How can a small helical protein grip a surface that mixes oily side chains with charged ones? This site on a YhcH/YjgK/YiaL family protein from Enterobacterales poses that problem, since covering its nonpolar patches also takes water away from nearby acids and bases. Every structure and outcome here is a computer prediction, with nothing measured in a lab.

The target: MITGHIDHLAQAGLAQPLYDAIVQALAHNPAQKAPDSYTLDGERLFMNVMTLTTQPPDEKKAELHRAYIDIQLLLEGQETIHYGVAESARELEEWHPEQDYQLCRAIHNPQTLHLEAGMFAIFMPGEPHKPGCHDTLRSPLKKVVIKLHREALFPVC

The starting minibinder, 84 residues long: DEAARAYRNSPAGRAMRRLLESLAREGADPETIGAVRERAIRLLAEAAGRPLSPEEERALERVGEWVRTRDPKILRELIEFLNR

Predicted structure:
């Protein structure tokens, strides 16, 4: 997991494919787009613009992915994300290969991240995360979830 | 309709189904989910190069009804319609 702010993107020390993915997404002005899925580079890179109302963390399950790196960029509002390191997912549910996700009901040694607009969090394949949470009150948010195929960082030779 | 089926199995059709799954998992507002479902239904007709079919027009009406009622039977119908 890596976190930072788009106003200081170079200071996040990102590997070039992660930096480029964020720059490509920002060039499409996701803050001005309606909720939809937008292709940026075939199946290697796409982004989902989403609006939602935050929920208490106990009303949600965590998720993890296998094929894609998950870049959560908050555009409006506030978001709390509970997450864990690789291999920390517990009480795993069925794997969904067509949608590249698996749910889990618990995270071992969970961490908490508080996002404001312009902040991002990057979750690698196998890192469980529970986005869309609040600390105190349900509130609206807008975010873009940028999906970068894992081969951009972990090529298979 | 072969053109609509081809769209459903295309990268764009898969992306739409992934988005709908993500919106549901993250608790998006029903109006937002409804708007995305309506767009997905309209894209089927556009991909086929034709006007909305009677079945597609009915599906659009059922989206509006689902947003108002939250009836899980209607949601199940809409999921099945897009996954054919």
């Amino acid at each position: 997991m890596i976190t930072g702010h788009i106003d200081h993107l170079a200071q996040a020390g990102l590997a070039q494919p992660l930096y480029d993915a964020i720059v490509q997404a920002l060039a499409h002005n996701p803050a001005q787009k309606a909720p939809d899925s937008y292709t940026l580079d075939g199946e290697r890179l796409f982004m989902n613009v989403m609006t939602l109302t935050t929920q208490p963390p106990d009303e949600k399950k965590a998720e993890l992915h296998r094929a894609y790196i998950d870049i959560q960029l908050l555009l409006e509002g506030q978001e709390t994300i509970h997450y864990g390191v690789a291999e920390s997912a517990r009480e795993l549910e069925e794997w969904h290969p067509e949608q590249d996700y698996q749910l889990c009901r618990a995270i071992h040694n969970p961490q908490t991240l508080h996002l404001e607009a312009g902040m991002f969090a990057i979750f690698m394949p196998g890192e469980p995360h529970k986005p869309g949470c609040h600390d105190t009150l349900r509130s609206p948010l807008k975010k873009v979830v940028i999906k970068l195929h894992r081969e951009a960082l972990f090529p298979v030779c | 309709d072969e053109a609509a089926r081809a769209y459903r199995n295309s990268p764009a059709g898969r992306a739409m189904r992934r988005l709908l799954e993500s919106l549901a998992r993250e608790g998006a507002d029903p109006e937002t989910i409804g708007a995305v479902r309506e767009r997905a239904i309209r894209l089927l007709a556009e991909a086929a190069g034709r006007p909305l079919s009677p079945e597609e027009e009915r599906a659009l009406e059922r989206v509006g009804e689902w947003v108002r009622t939250r009836d899980p039977k209607i949601l199940r119908e809409l999921i099945e319609f897009l996954n054919r």

Each variant is made from the template, the best design so far. Edits are always to the binder, and target residues are marked as such.

Binder Ala28, in a loop, grazes target Thr51 and Leu52, while Leu43 on helix 3 has no steady partner. With Ala28→Phe/Leu43→Glu, would you expect a stronger or weaker binder? Much weaker, by prediction. No reliable complex emerges, so contacts cannot show which edit is responsible.

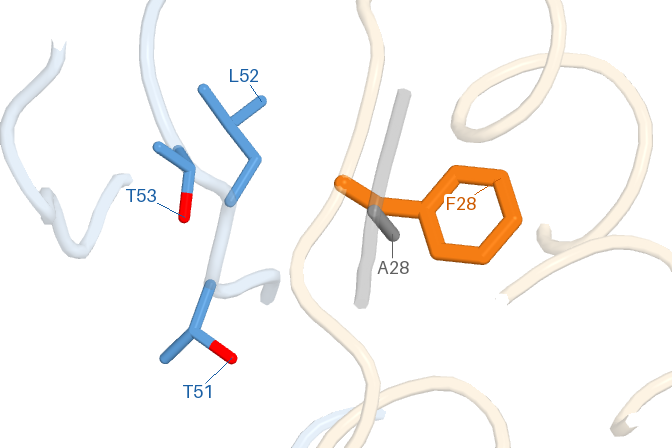
Ala28→Phe near target Thr51, Leu52 and Thr53, with the old side chain gray, the new one orange and target residues blue. These views use one predicted model apiece and draw its polar contacts as dashes; the text counts only contacts that most of the models share.

On helix 2, Pro11 rests against target Glu43 and Ser22 brushes target Met50. Glu26 touches the target's Met50, Leu52 and Pro131 and pairs with its Lys143, close to its acidic Glu63 and Glu79. How does Pro11→Phe/Ser22→Arg/Glu26→Gln stack up against the template? Far behind in predicted binding. Its placement is too uncertain to suggest why.

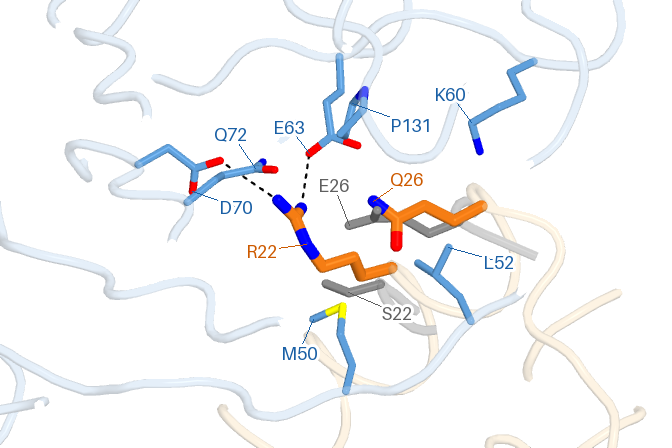
Glu26→Gln and Ser22→Arg near target Met50, Leu52 and Glu63.

Met16→Arg/Glu26→Gln changes that same glutamate and a methionine that skims target Asp36. Does it enhance binding? Yes, greatly, in the prediction, and it becomes the template. Arg16 forms a salt bridge with target Asp36 and a hydrogen bond to the backbone of target Ser37, while Gln26 lies against target Leu52. A new charge pair and less repulsion between acids probably outweigh the lost bridge to target Lys143, though neither edit is tested alone.

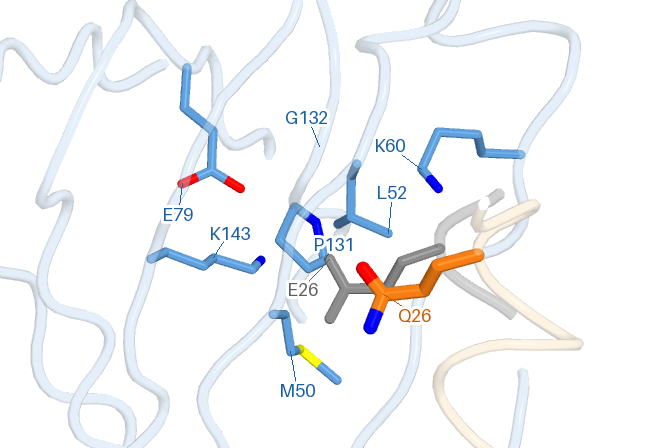
Glu26→Gln among target Leu52, Lys60, Glu79 and Lys143.

Pro11 meets target Glu43, Ser22 hardly reaches target Met50, and Leu43 lacks a partner. Is Pro11→Phe/Ser22→Arg/Leu43→Ala likely to hurt the interaction? No, it is predicted to help, and all three edits are carried forward. Phe11 adds contact with target Phe46, and Arg22 lies along target Met50, albeit near the target's positive Lys147. Better nonpolar coverage is a plausible reason. Both edits also appeared in a much poorer variant, so their context seems to matter.

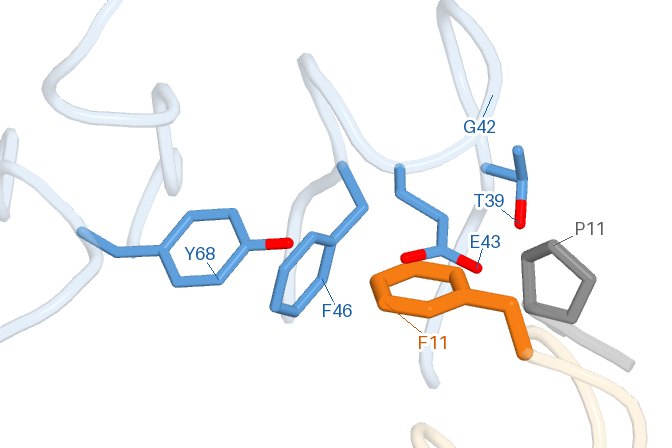
Pro11→Phe beside target Glu43, Phe46 and Tyr68.

Phe11 and Arg22 now cover target Phe46 and Met50, Arg14 pairs with target Glu43, and Glu21 grazes target Gln99 and Tyr101. Would Phe11→Val/Arg14→Lys/Glu21→Ser/Arg22→Glu make a stronger or weaker binder? Far weaker, as modelled. Val11 misses target Phe46, Lys14 loses the salt bridge, and Ser21 touches target Gln99. Glu22 hydrogen-bonds to target Asn48 but sits near target Glu63. Lost packing and poorer charge matching may both contribute.

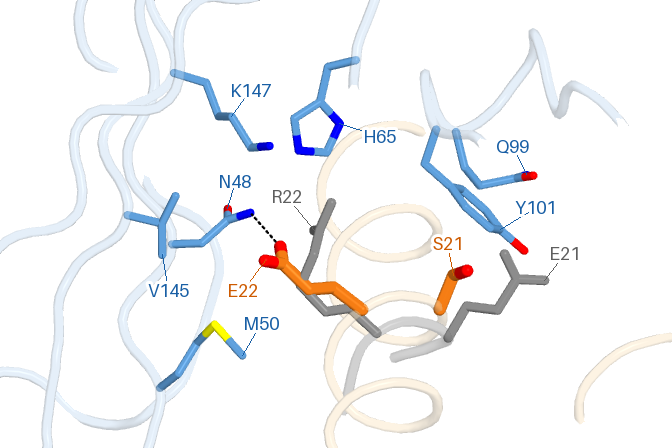
Arg22→Glu and Glu21→Ser near target Asn48, Met50 and Gln99.

Phe11→His/Glu21→Leu/Val36→Ile replaces the ring on target Phe46, the glutamate near target Gln99 and a valine skimming target Pro35 and Asp36. How does it compare on binding? Roughly level, by prediction, and the template stays. His11 keeps the ring's contacts and hydrogen-bonds to target Tyr68, Ile36 fits more closely, and Leu21 finds no partner. The salt bridges from binder Arg14 and Arg25 disappear, so gains and losses may cancel.

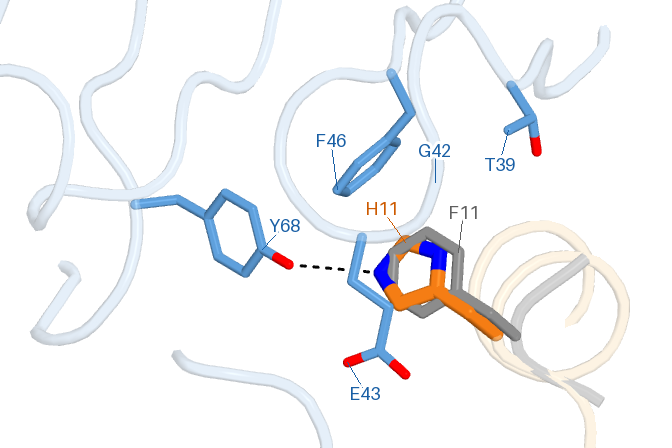
Phe11→His beside target Glu43, Phe46 and Tyr68.

Phe11, Arg16 and Arg22 engage target Phe46, Asp36 and Met50, respectively. Does Phe11→Tyr/Arg16→Val/Arg22→Gly enhance binding? No, predicted binding falls sharply, and the binder cannot be placed with confidence. Valine cannot form a salt bridge, and both it and glycine suit helices less well than arginine, which may contribute.

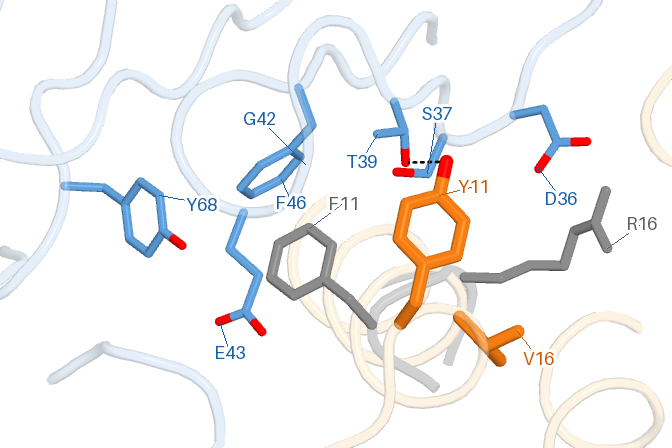
Phe11→Tyr and Arg16→Val near target Asp36, Glu43 and Phe46.

Arg18 touches the target's Gln99 and hydrogen-bonds to its Glu98 backbone, while Leu23 leans on target Met50. Is Arg18→Asn/Leu23→Pro likely to hurt? Yes, the predicted harm is large, with no dependable complex. Proline lacks the backbone hydrogen that a helix needs and may distort helix 2, though the other edit could matter too.

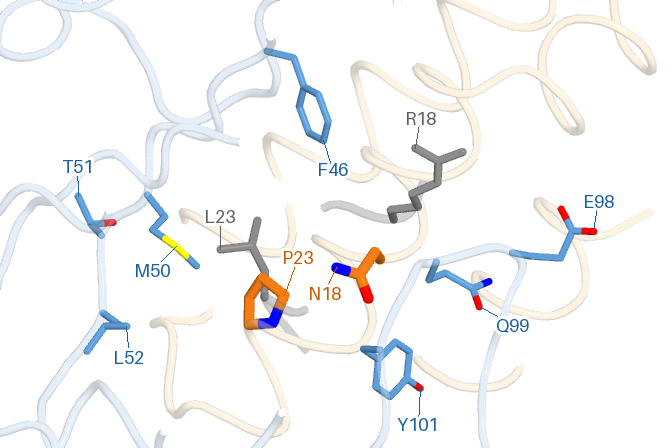
Arg18→Asn and Leu23→Pro near target Met50, Glu98 and Gln99.

Leu19 nestles among target Asp36, Ser37, Asn48 and Met50, sharing that methionine with binder Leu23. Would you call Leu19→Asn/Leu23→Asn stronger or weaker? Much weaker in the computation, which leaves the binder's position unresolved. Asparagine is near leucine in size but polar, suggesting that this patch needs nonpolar cover from one or both positions.

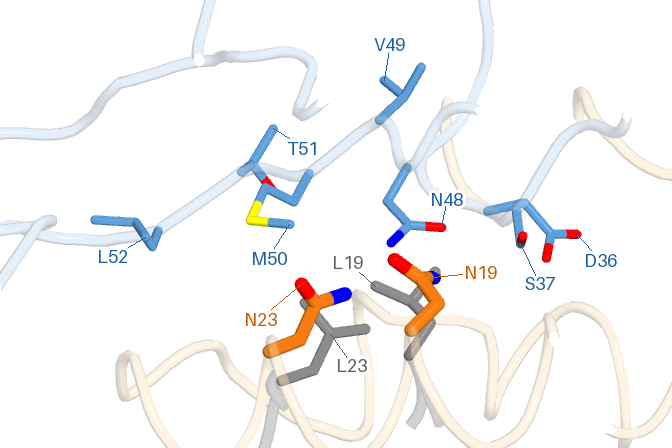
Leu19→Asn and Leu23→Asn over target Ser37, Asn48 and Met50.

Gly13→Ala/Arg18→Phe/Arg37→Leu/Pro72→Glu alters the arginine against target Glu98 and Gln99, plus three residues without steady target contact. Where does it stand against the template? Ahead in predicted binding, so it becomes the template. Phe18 lies against both target residues, giving up the backbone hydrogen bond, and the other three stay off the interface. The ring may offer a better packing surface, and Ala13 may steady helix 2, but their shares cannot be separated.

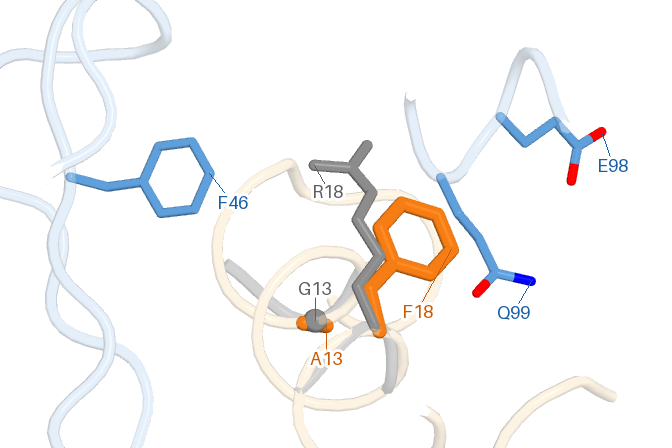
Arg18→Phe and Gly13→Ala with target Phe46, Glu98 and Gln99.

In this template, Arg16 and Arg39 both pair with target Asp36, and Arg22 touches target Met50 while pairing with target Glu63. Does Arg16→Ala/Arg22→Leu/Arg39→Asn improve binding? No, it is predicted to reduce it. Leu22 still covers the methionine, but these salt bridges all vanish, which probably explains the decline.

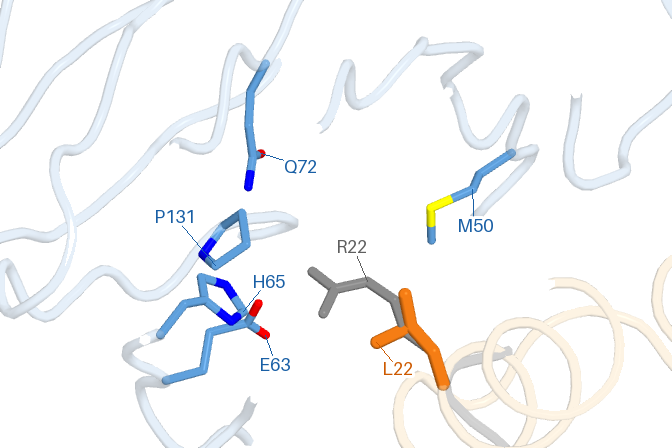
Arg22→Leu beside target Met50, Glu63 and His65.

Phe11 sits on target Glu43 and Phe46, Arg14 pairs with that same glutamate, and Glu21 brushes target Gln99. Is Phe11→Tyr/Arg14→Met/Glu21→Lys likely to hurt the interaction? Yes, it is expected to. Tyr11 keeps its packing and hydrogen-bonds to target Tyr68, and Lys21 remains peripheral. Met14 gives up the salt bridge, a plausible but unisolated cause.

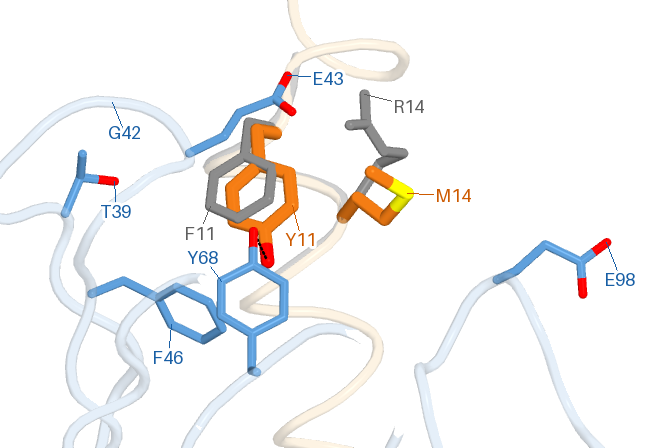
Phe11→Tyr and Arg14→Met near target Glu43, Phe46, Tyr68 and Glu98.

Thr32 on helix 3 touches target Pro35 and hydrogen-bonds to target Thr51, while Glu21 only skims target Gln99. Would Glu21→Val/Thr32→Tyr bind more strongly or more weakly? Far more weakly, by prediction. Tyr32 touches both neighbours but loses the hydrogen bond, Val21 gains nothing, and binder Arg25 loses its hydrogen bond to target Tyr101. The bulky ring may fit poorly, and valine may weaken helix 2.

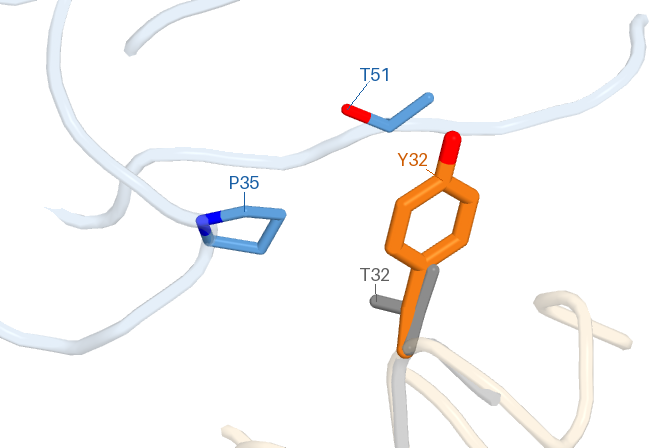
Thr32→Tyr beside target Pro35 and Thr51.

Arg22 spans target Met50 and Glu63, and Ala28 grazes target Thr51 and Leu52. How does Arg22→Ser/Ala28→Phe measure up to the template? Far behind in modelled binding. Phe28 reaches target Gln55, but Ser22 loses the salt bridge and most contact with the methionine. That loss may explain it, although both variants carrying Phe28 fare badly, so the ring is also suspect.

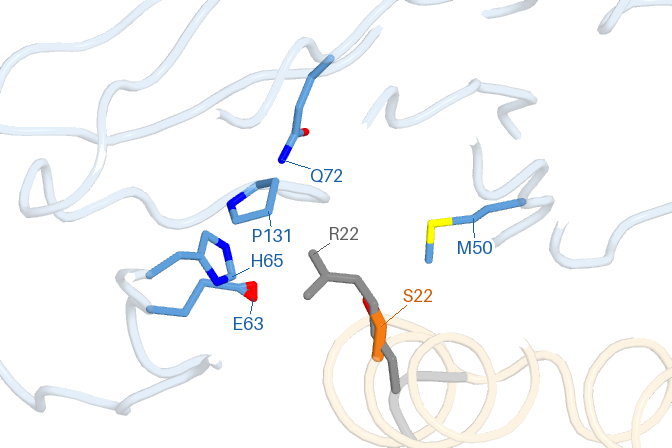
Arg22→Ser beside target Met50, Glu63 and His65.

Ala15 tucks against target Phe46, while Arg16 and Arg22 pair with target Asp36 and Glu63. Does Ala15→Leu/Arg16→Glu/Arg22→Ser enhance binding? No, computed binding drops steeply, leaving no trustworthy arrangement to inspect. Leu15 might crowd the target's ring, Glu16 would face another acid, and Ser22 cannot make a salt bridge.

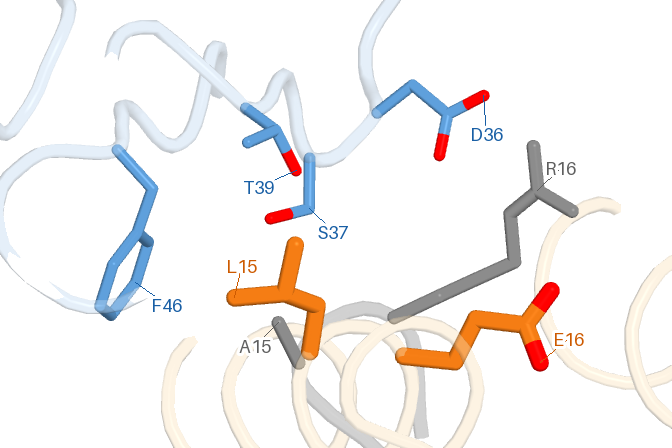
Ala15→Leu and Arg16→Glu near target Asp36, Ser37 and Phe46.

Arg16 and Arg39 share target Asp36, Leu23 touches target Met50, and Arg25 hydrogen-bonds to target Tyr101. Is Arg16→Met/Leu23→Ile/Arg25→Pro/Arg39→Ser likely to do harm? Yes, a great deal, according to the prediction, and no clear binding mode appears. Removing both partners of the aspartate and putting proline in helix 2 are each plausible causes.

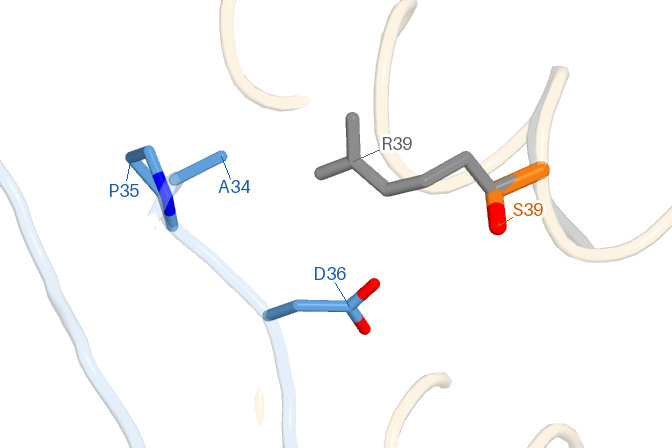
Arg39→Ser near target Ala34, Pro35 and Asp36, with the variant laid onto the template's pose.

Phe11 covers target Glu43 and Phe46, and Arg14 bridges to that glutamate. Would Phe11→Leu/Arg14→His give a stronger or weaker binder? Much weaker, as predicted. Leu11 keeps both neighbours, but His14 trades the salt bridge for contacts with target Glu98 and Gln99, and binder Leu19 loses touch with target Ser37 and Asn48. Losing the charge pair, the ring or both may let the helix shift.

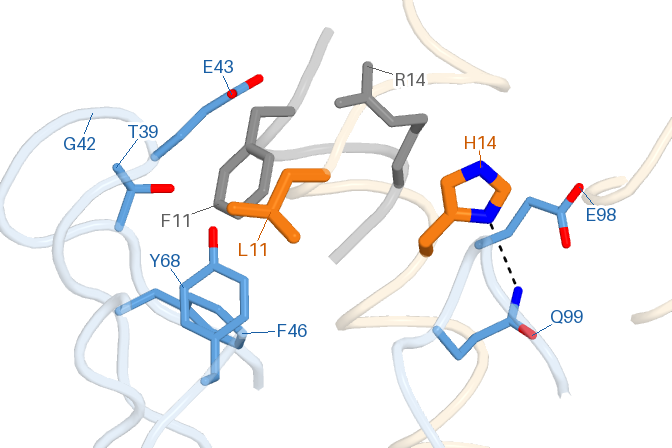
Phe11→Leu and Arg14→His near target Glu43, Phe46, Glu98 and Gln99.

The best design overall carries Pro11→Phe/Gly13→Ala/Met16→Arg/Arg18→Phe/Ser22→Arg/Glu26→Gln/Arg37→Leu/Leu43→Ala/Pro72→Glu. It has a confidently modelled interface and is predicted to bind far better than the start.

Its sequence: DEAARAYRNSFAARARRFLLERLARQGADPETIGAVLERAIRALAEAAGRPLSPEEERALERVGEWVRTRDEKILRELIEFLNR

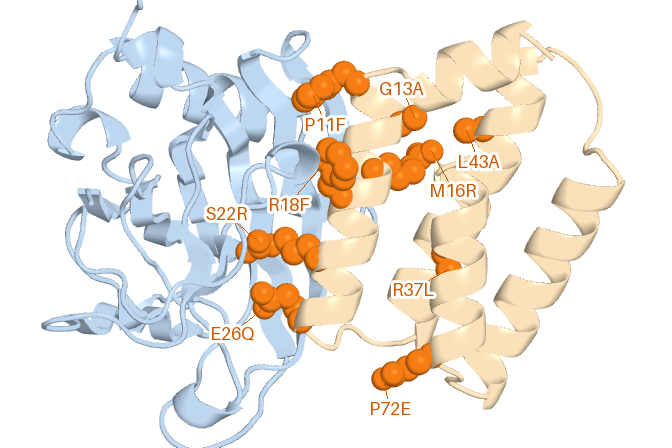
The whole final complex, with the target pale blue, the binder pale orange and side chains that differ from the start as orange spheres.

For this target, the predictions favor an unbroken helix 2 that combines nonpolar cover with positive charges. Binder Leu19 and Leu23 cover target Met50, a ring at position 11 and a small Ala15 meet target Phe46, and Phe18 rests on target Glu98 and Gln99. Arginines answer the acids: position 14 for target Glu43, positions 16 and 39 for target Asp36, and position 22 for target Glu63. Hydrogen bonds complete the interface, from Arg25 to target Tyr101, neutral Gln26 to target Lys60, and compact Thr32 to target Thr51.

Because the edits come in groups, each positional preference is an inference. With that caution, the predictions favor avoiding proline within helix 2, polar replacements for its two interface leucines, acids facing the target's acids, bulky rings at positions 28 and 32, and the loss of the arginines that form salt bridges.